Designing an antibody against a DUF309 protein

The surface this antibody covers is mostly helical, with a few loop residues, and mixes acidic side chains with aromatic, aliphatic and basic ones. It belongs to a DUF309 domain-containing protein from Nautiliaceae. Every structure and binding outcome here is a computer prediction, not a measurement.

Target: MNEFEKYKQYIINGQYFEAHEVLEEVWQELRKTDDEIQWAYKGLINAAVAMELKKRKRKEEVYKMVWGNFEKYRKFYELSEEIKKTAEFAEKYKPF

Starting antibody Fv: VH: EVQLVESGGGLVQPGGSLRLSCVASGFRFKYARMNWVRQAPGKGLEWLSYINSDSNKIYYADSVKGRFTISRDNAKNSMYLQMNSLRAEDTAVYYCVRQLKIPVGDGTYNILKSWGQGTLVTVSS VL: DIVMTQSPLSLPVTPGEPASISCRSSQSLIKDGYNYLDWYLQKPGQSPQLLIYLASTRFSGVPDRFSGSGSGTDFTLKISRVEAEDVGVYYCMQNYGLPTFGQGTRLEIK

Modelled complex:
């Protein structure tokens, strides 16, 4: 099961911290390069972090701001159908 | 380190066919958008073709439309250019080029970032 | 197709002196407030490399002696003080539609 399938499964289970971790591991290597997919990973990571912040009962303005970073990288989700569908999935879990 | 290695160039007669390959490494090829660009000897650059990651957006320059076909095999990290009905004016060095999307303000921009070493195609009697 | 026209086609320069290359497009390259014009350098025996994108933005690692300017249909690349390593052929490319390149400007040390 690839990292995007794991991400979605963790989100379904309410394990938003684990969802961010699975992509974070790959993103840490991608950020050392010029690979454009790094921005899609960063956006999806921020979506999971926003979900986790709400789960931890942080202030709404905090997780709204973090979700703003998911929105910032929206043009990068078009890099593939797999990533586009993953972002559409994450949208369903918008924490506000 | 990004690497693009073209192969398949050579000497071919007018009307003939040739298939170029480009093998990629150092990035996630299956998400990359790729291009072919050529340069005739002693001449300038000419963009030829584009293919997106899923092969559902493909564009050609008018000079090669109908004769050249771009394709890719993401499992092999490879892109191809099938060249049919070759003409003398197709004589050139052919470059495999990785397109890169970068953030610019609130939007994005596409650049031709990484270029292979090129492979020479000579169309001559 | 959008036609890109460069001048001069040959540019001999003395090291330390400025150089200026002109590029004109057959139509405006403005989209969403940006000029979709990029500059490439092809050094002898090498593949092209990006210098400037969106008319005036230096790509990462490009020395600040390179600058781009212009808008709409008329664009200029300037080198404030030419160095020996700047030798090569400079291409403008429009990125408004399907890419097309200018004919190139060969910069040589005289």
């Amino acid at each position: 099961m690839n990292e995007f399938e794991k991400y979605k499964q963790y989100i379904i289970n309410g394990q938003y911290f684990e969802a961010h971790e699975v992509l974070e591991e790959v993103w840490q290597e991608l950020r050392k390069t010029d690979d454009e997919i790094q921005w899609a990973y960063k956006g999806l990571i921020n979506a999971a972090v926003a979900m986790e912040l709400k789960k931890r009962k942080r202030k709404e303005e905090v997780y709204k701001m973090v979700w703003g970073n998911f929105e910032k990288y929206r043009k990068f989700y078009e890099l593939s159908e797999e990533i586009k569908k993953t972002a559409e999935f994450a949208e369903k879990y918008k924490p506000f | 380190e990004v690497q693009l290695v073209e192969s398949g160039g050579g000497l071919v007669q007018p009307g003939g066919s040739l298939r170029l390959s480009c093998v990629a490494s150092g990035f996630r090829f299956k998400y990359a958008r790729m291009n072919w660009v050529r340069q005739a000897p002693g001449k300038g650059l000419e963009w030829l073709s584009y293919i997106n990651s899923d092969s559902n957006k493909i564009y050609y320059a008018d000079s090669v439309k109908g004769r050249f076909t771009i394709s890719r095999d993401n499992a092999k990290n490879s892109m191809y250019l099938q060249m049919n009905s070759l003409r003398a004016e197709d004589t050139a060095v052919y470059y495999c080029v990785r397109q890169l999307k970068i953030p610019v303000g609130d939007g994005t921009y596409n650049i031709l970032k990484s270029w292979g070493q090129g492979t020479l195609v000579t169309v001559s009697s | 197709d959008i036609v890109m026209t460069q001048s001069p086609l040959s540019l001999p320069v003395t090291p330390g002196e400025p150089a200026s290359i002109s590029c004109r497009s057959s139509q405006s390259l403005i989209k969403d407030g940006y000029n979709y014009l990029d500059w490439y350098l092809q050094k002898p025996g090498q593949s092209p490399q990006l210098l400037i994108y969106l008319a005036s933005t230096r790509f990462s690692g490009v020395p600040d002696r390179f600058s781009g300017s212009g808008s709409g249909t008329d664009f200029t690349l300037k080198i404030s003080r030419v160095e020996a390593e700047d030798v090569g052929v400079y291409y403008c490319m429009q990125n408004y539609g399907l890419p097309t390149f200018g004919q190139g400007t060969r910069l040589e040390i005289k």

H: and L: mark the antibody's heavy and light chains, and residues without a prefix belong to the target. Numbering is sequential along each chain. Each round modifies the incumbent, the best design so far.

Round 1. What follows from H:Y31->D + H:I102->V? In CDR-H1, H:Y31 rests against I37, S80 and I83 and hydrogen-bonds to E82, while H:I102 in CDR-H3 grazes F76. Result: Predicted binding is weaker, and the incumbent stays. The model cannot place the variant reliably. Aspartate may be a poor match for a partly nonpolar site beside a glutamate, though either substitution could be responsible.

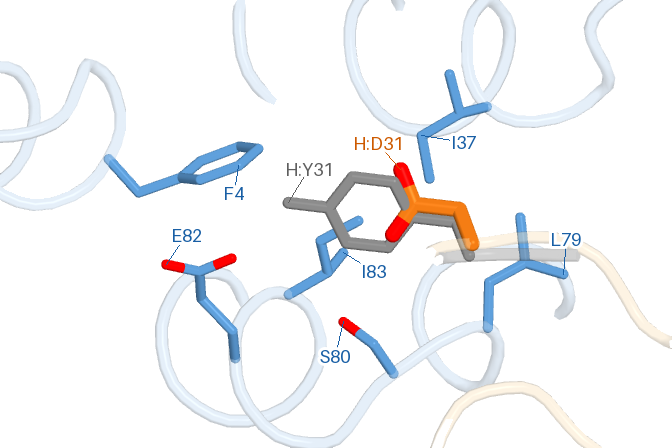
H:Y31->D laid onto the earlier pose near I37, S80, E82 and I83, with the old side chain gray, the new one orange and target residues blue. Dashes in these pictures mark polar contacts in a single prediction; a bond that most other predictions lack is treated as absent in the text.

Round 2. What about the opposite charge against that same patch, with H:Y31->R + H:I102->L? Result: This pair is also disfavored by the calculation and yields no dependable pose. Both rounds remove an aromatic ring, which may matter more than the charge added, but both also alter H:I102.

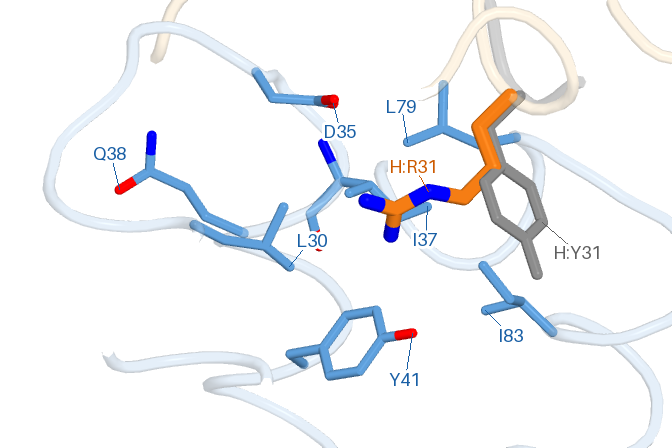
H:Y31->R laid onto the earlier pose near D35, I37, Y41 and I83.

Round 3. How does H:R28->K + H:K101->G fare? H:R28 forms a salt bridge with E3, a backbone hydrogen bond to D35 and a hydrogen bond to Y41. H:K101 makes a backbone hydrogen bond to E36 and leans on F76. Result: The variant ranks lower, and its placement is uncertain. Lysine offers fewer hydrogen-bonding options than arginine, and glycine has no side chain to pack, so either could contribute.

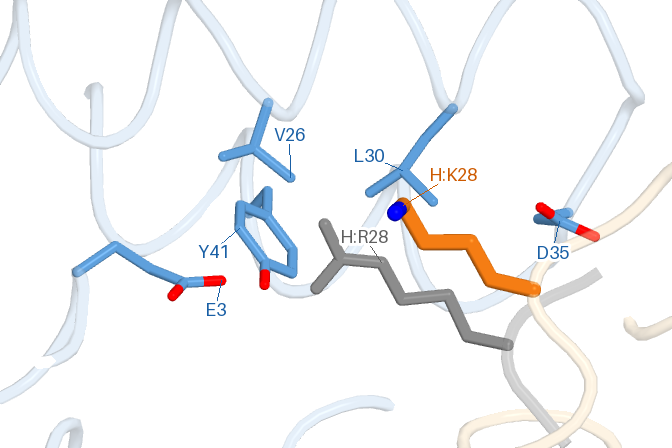
H:R28->K beside E3, D35 and Y41.

Round 4. What would you expect of H:K30->R + H:L100->Q? H:K30 only brushes E82, and H:L100 lies against D34 and E36. Result: The predicted effect is positive, and both substitutions enter the incumbent. H:Q100 hydrogen-bonds to the backbone of D34 while still touching E36, H:R30 skims S80, and the salt bridge from H:R98 moves from D34 to D35. An amide plausibly suits this acidic stretch better than leucine, although its contribution is not isolated.

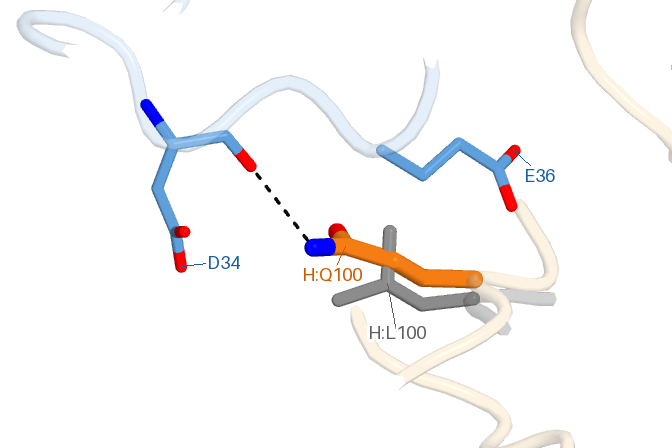
H:L100->Q beside D34 and E36.

Round 5. Where does H:F27->W + H:S53->D lead? H:F27 has marginal contact with D35, and H:S53 in CDR-H2 hydrogen-bonds to the backbone of L79. Result: Predicted binding is far weaker, with no trustworthy pose to inspect. Aspartate lacks serine's hydroxyl donor and brings negative charge toward an acidic region, while tryptophan might crowd its own loop.

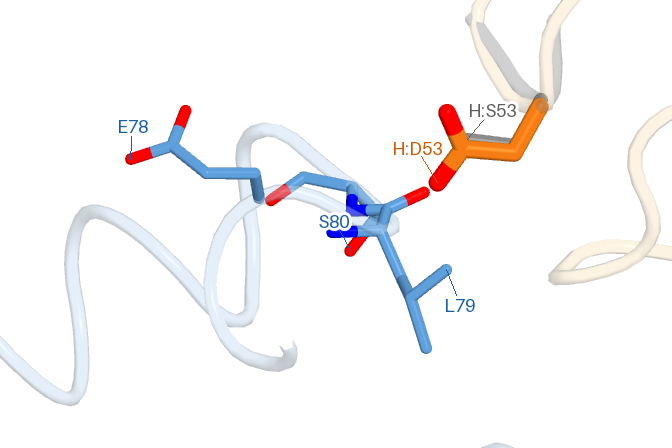
H:S53->D laid onto the earlier pose near E78, L79 and S80.

Round 6. What happens with H:Q99->N + H:G107->E? H:Q99 just reaches E36, and H:G107 just reaches K75. Result: The calculation strongly disfavors the pair and settles on no clear pose. Such faint contacts do not explain the loss. Perhaps the shape of CDR-H3 is disturbed.

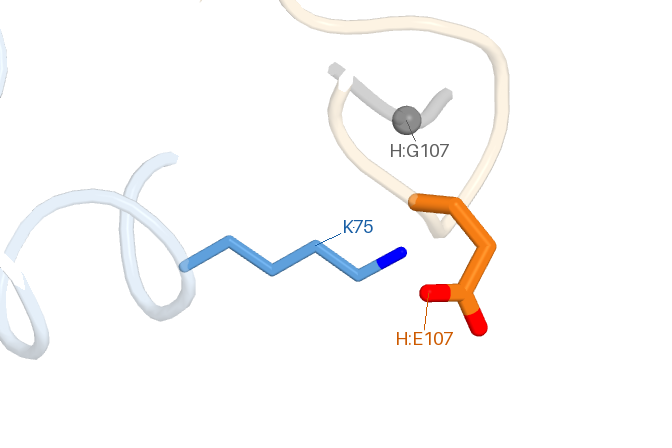
H:G107->E laid onto the earlier pose near K75.

Round 7. What does H:D54->G do? The aspartate sits against E81 and hydrogen-bonds to its backbone, but this brings two negative charges close together. Result: By the model, the variant is much less likely to bind, and its position is unresolved. The aspartate's contacts may outweigh the repulsion, or glycine may loosen CDR-H2.

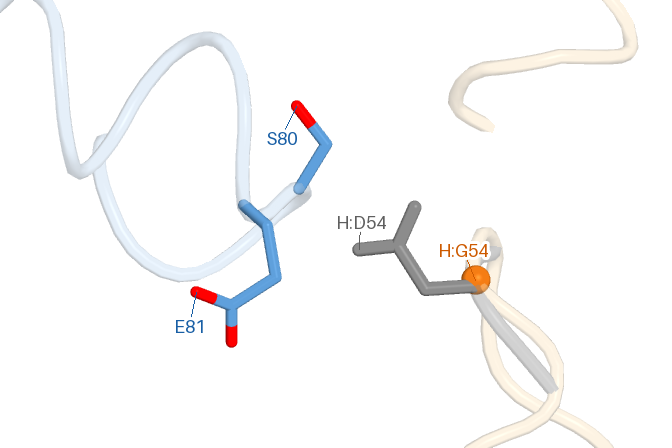
H:D54->G beside S80 and E81.

Round 8. How is H:R28->Y received? In the incumbent, this arginine touches L30 in addition to its bonds with E3, D35 and Y41. Result: The design ranks far lower and cannot be placed with confidence. A neutral, rigid ring cannot form the salt bridge to E3, a likely part of the cost.

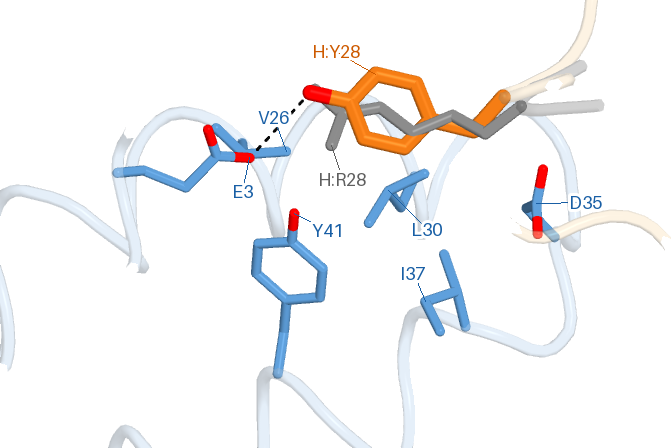
H:R28->Y among E3, L30, D35 and Y41.

Round 9. Does H:S55->G matter, given that this serine has no persistent contact with the target? Result: The predicted effect is negative. Glycine makes no lasting contact either, so the interface offers no explanation. Added loop flexibility is one possibility.

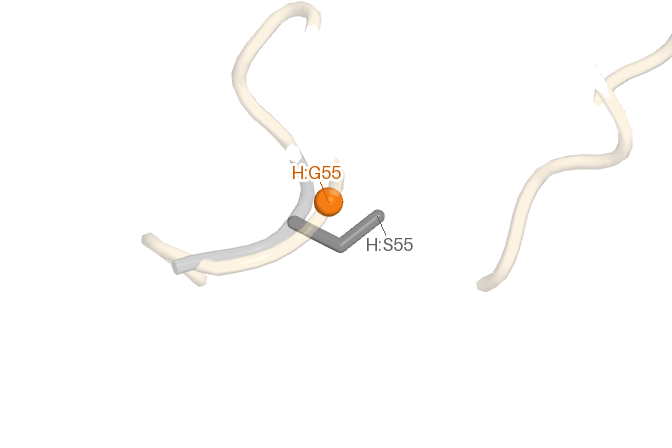
H:S55->G, with no target residue near enough to draw.

Round 10. What if H:R28->K is made alone, keeping a positive charge beside E3, L30, D35 and Y41? Result: Predicted binding is weaker, and no reliable pose emerges. The penalty is smaller than with tyrosine, suggesting that charge helps but that arginine's reach and flat, hydrogen-bonding tip also count.

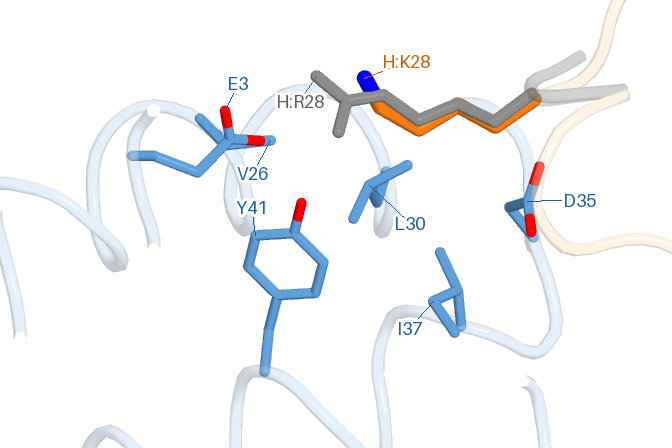
H:R28->K among E3, L30, D35 and Y41.

Round 11. How does a larger ring, H:Y31->W, compare? The tyrosine still meets I37, S80 and I83 and hydrogen-bonds to E82. Result: Tryptophan is heavily disfavored by the calculation, so the round 4 design remains the incumbent. Without a dependable pose, we can only infer that the double ring is too bulky here.

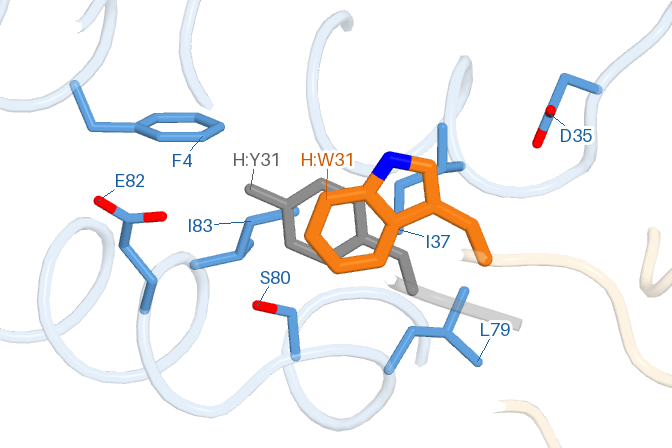
H:Y31->W among F4, I37, S80, E82 and I83.

Round 12. What comes of H:P103->K, replacing a proline that nestles against W39 and F76? Result: The variant ranks higher and becomes the incumbent. H:K103 keeps contact with F76 but gives up W39. Elsewhere, H:R98 gains salt bridges to D34 and E36, and H:R28 now touches I37. The benefit may be indirect, with removal of proline letting CDR-H3 settle against the acidic stretch.

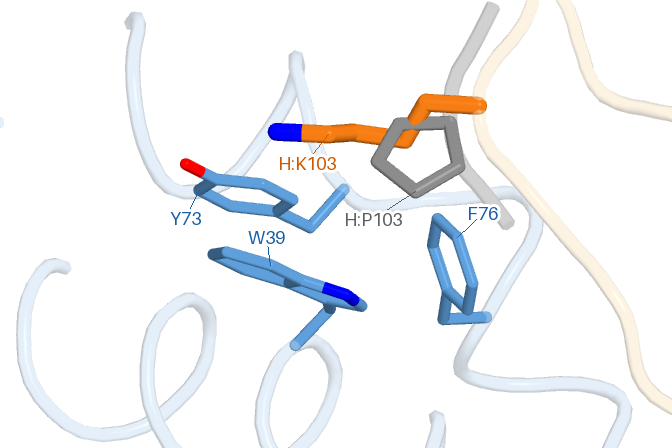
H:P103->K beside W39, Y73 and F76.

Round 13. What is the effect of removing a hydroxyl with H:Y31->F? The tyrosine now contacts F4 as well as I37, S80 and I83, and retains its hydrogen bond to E82. Result: Predicted binding is stronger, and the substitution is kept. Phenylalanine loses the hydrogen bond but preserves the packing. Taken with the aspartate, arginine and tryptophan variants, this suggests a site suited to a single nonpolar ring, where a hydroxyl may not repay the cost of leaving water.

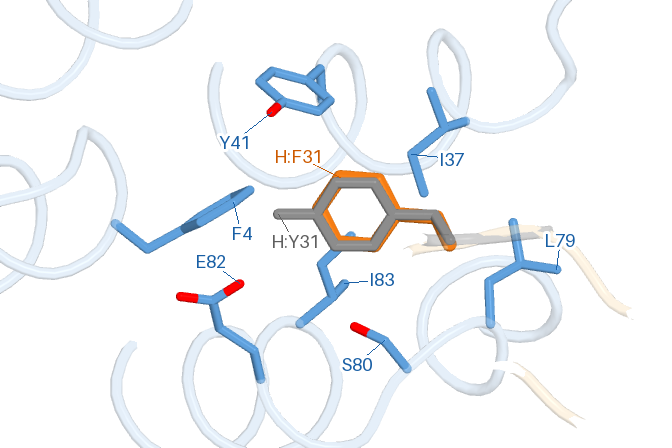
H:Y31->F among F4, I37, S80, E82 and I83.

Round 14. Which way does H:F27->L + H:R30->Q go? H:F27 still grazes D35, while H:R30 by now forms salt bridges with E3 and E82. Result: The model finds this variant less likely to bind, and it is set aside. H:L27 keeps the light touch on D35, but H:Q30 has no stable contact and H:R98 loses its bridge to D35. The lost charge pairs are a plausible cause, though the substitutions are not tested separately.

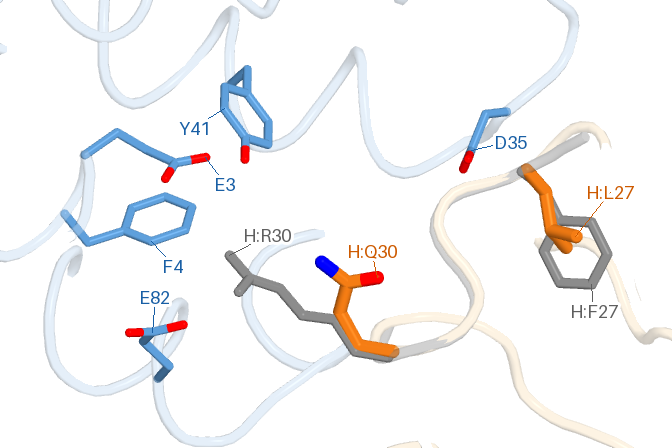
H:F27->L + H:R30->Q near E3, D35 and E82.

Round 15. What about H:K101->L? The lysine lies along F76 and L79 and makes a backbone hydrogen bond to E36. Result: Leucine is favored by the calculation and joins the incumbent. The contacts are unchanged, so the reason must be inferred. A branched hydrocarbon probably suits these nonpolar neighbors better than a charged chain, and the backbone bond does not require lysine.

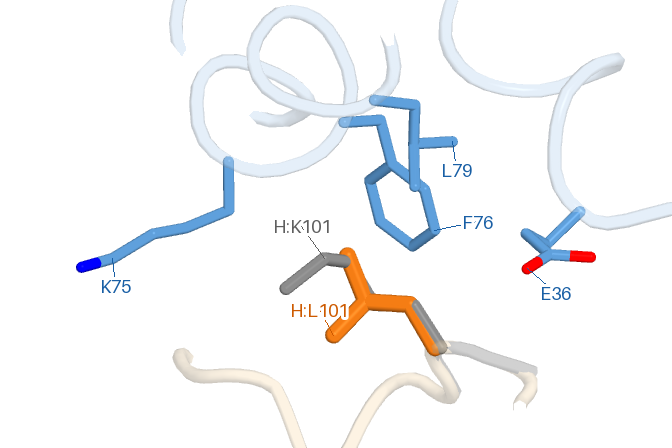
H:K101->L beside E36, K75, F76 and L79.

Round 16. How does H:D54->E + H:N56->S turn out? H:D54 still presses against the like-charged E81 and bonds to its backbone, while H:N56 only brushes that residue. Result: The pair ranks far lower and is dropped. H:E54 keeps the packing and backbone bond at E81 and adds packing and a hydrogen bond with S80, while H:S56 makes no consistent contact. These contacts do not account for so large a fall.

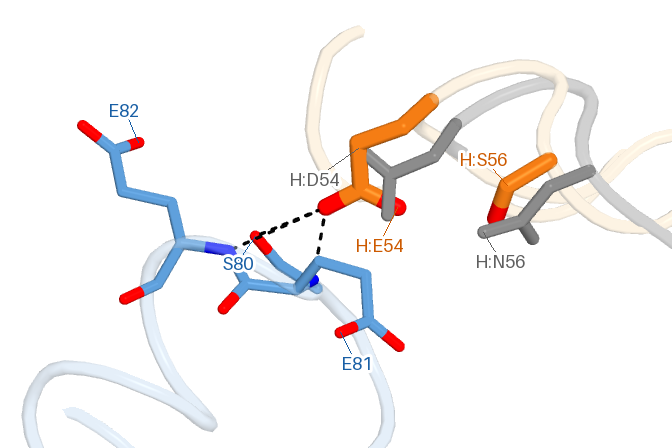
H:D54->E + H:N56->S near S80, E81 and E82.

The best design overall is the incumbent from round 15, which carries H:K30->R + H:Y31->F + H:L100->Q + H:K101->L + H:P103->K. Its predicted binding is far stronger than the starting antibody's, and its interface is modelled with confidence.

Final design: VH: EVQLVESGGGLVQPGGSLRLSCVASGFRFRFARMNWVRQAPGKGLEWLSYINSDSNKIYYADSVKGRFTISRDNAKNSMYLQMNSLRAEDTAVYYCVRQQLIKVGDGTYNILKSWGQGTLVTVSS VL: DIVMTQSPLSLPVTPGEPASISCRSSQSLIKDGYNYLDWYLQKPGQSPQLLIYLASTRFSGVPDRFSGSGSGTDFTLKISRVEAEDVGVYYCMQNYGLPTFGQGTRLEIK

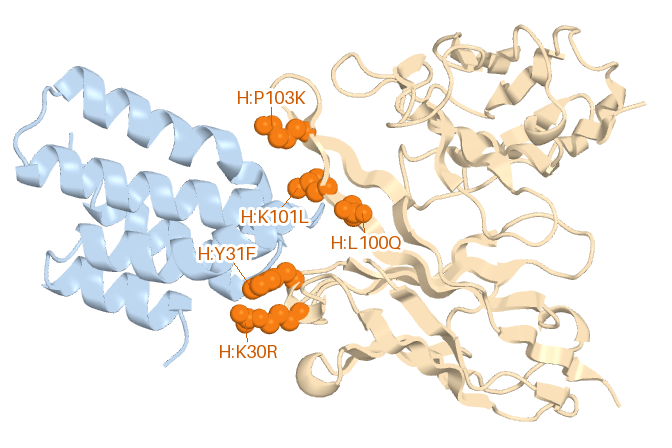
The whole final complex, with the target pale blue, the antibody pale orange and side chains that differ from the start as orange spheres.

What, then, does this target want from a binder? The predictions favor a heavy-chain interface that meets its acidic residues with positive and polar side chains. H:R28 pairs with E3, and H:R30 with E3 and E82. H:R33, H:R98 and H:K113 bridge to the stretch from D34 to E36, where H:Q100 adds hydrogen bonds.

On the nonpolar patches, the predictions favor phenylalanine at H:31 against F4, I37 and I83, and leucine at H:101 against F76 and L79. H:T108 and H:K103 also cover F76, with lysine preferred to proline even though it ends up near K72. In CDR-H2, they favor keeping H:S53 and H:D54, which bond to the target's backbone at L79 and E81.

The calculations argue against lysine or tyrosine at H:28, tryptophan at H:31, and glycine at H:54 or H:55. Less certainly, because these come only in pairs, they also disfavor charge at H:31, glutamine at H:30, glycine at H:101, glutamate at H:54, and new acidic side chains at H:53 or H:107.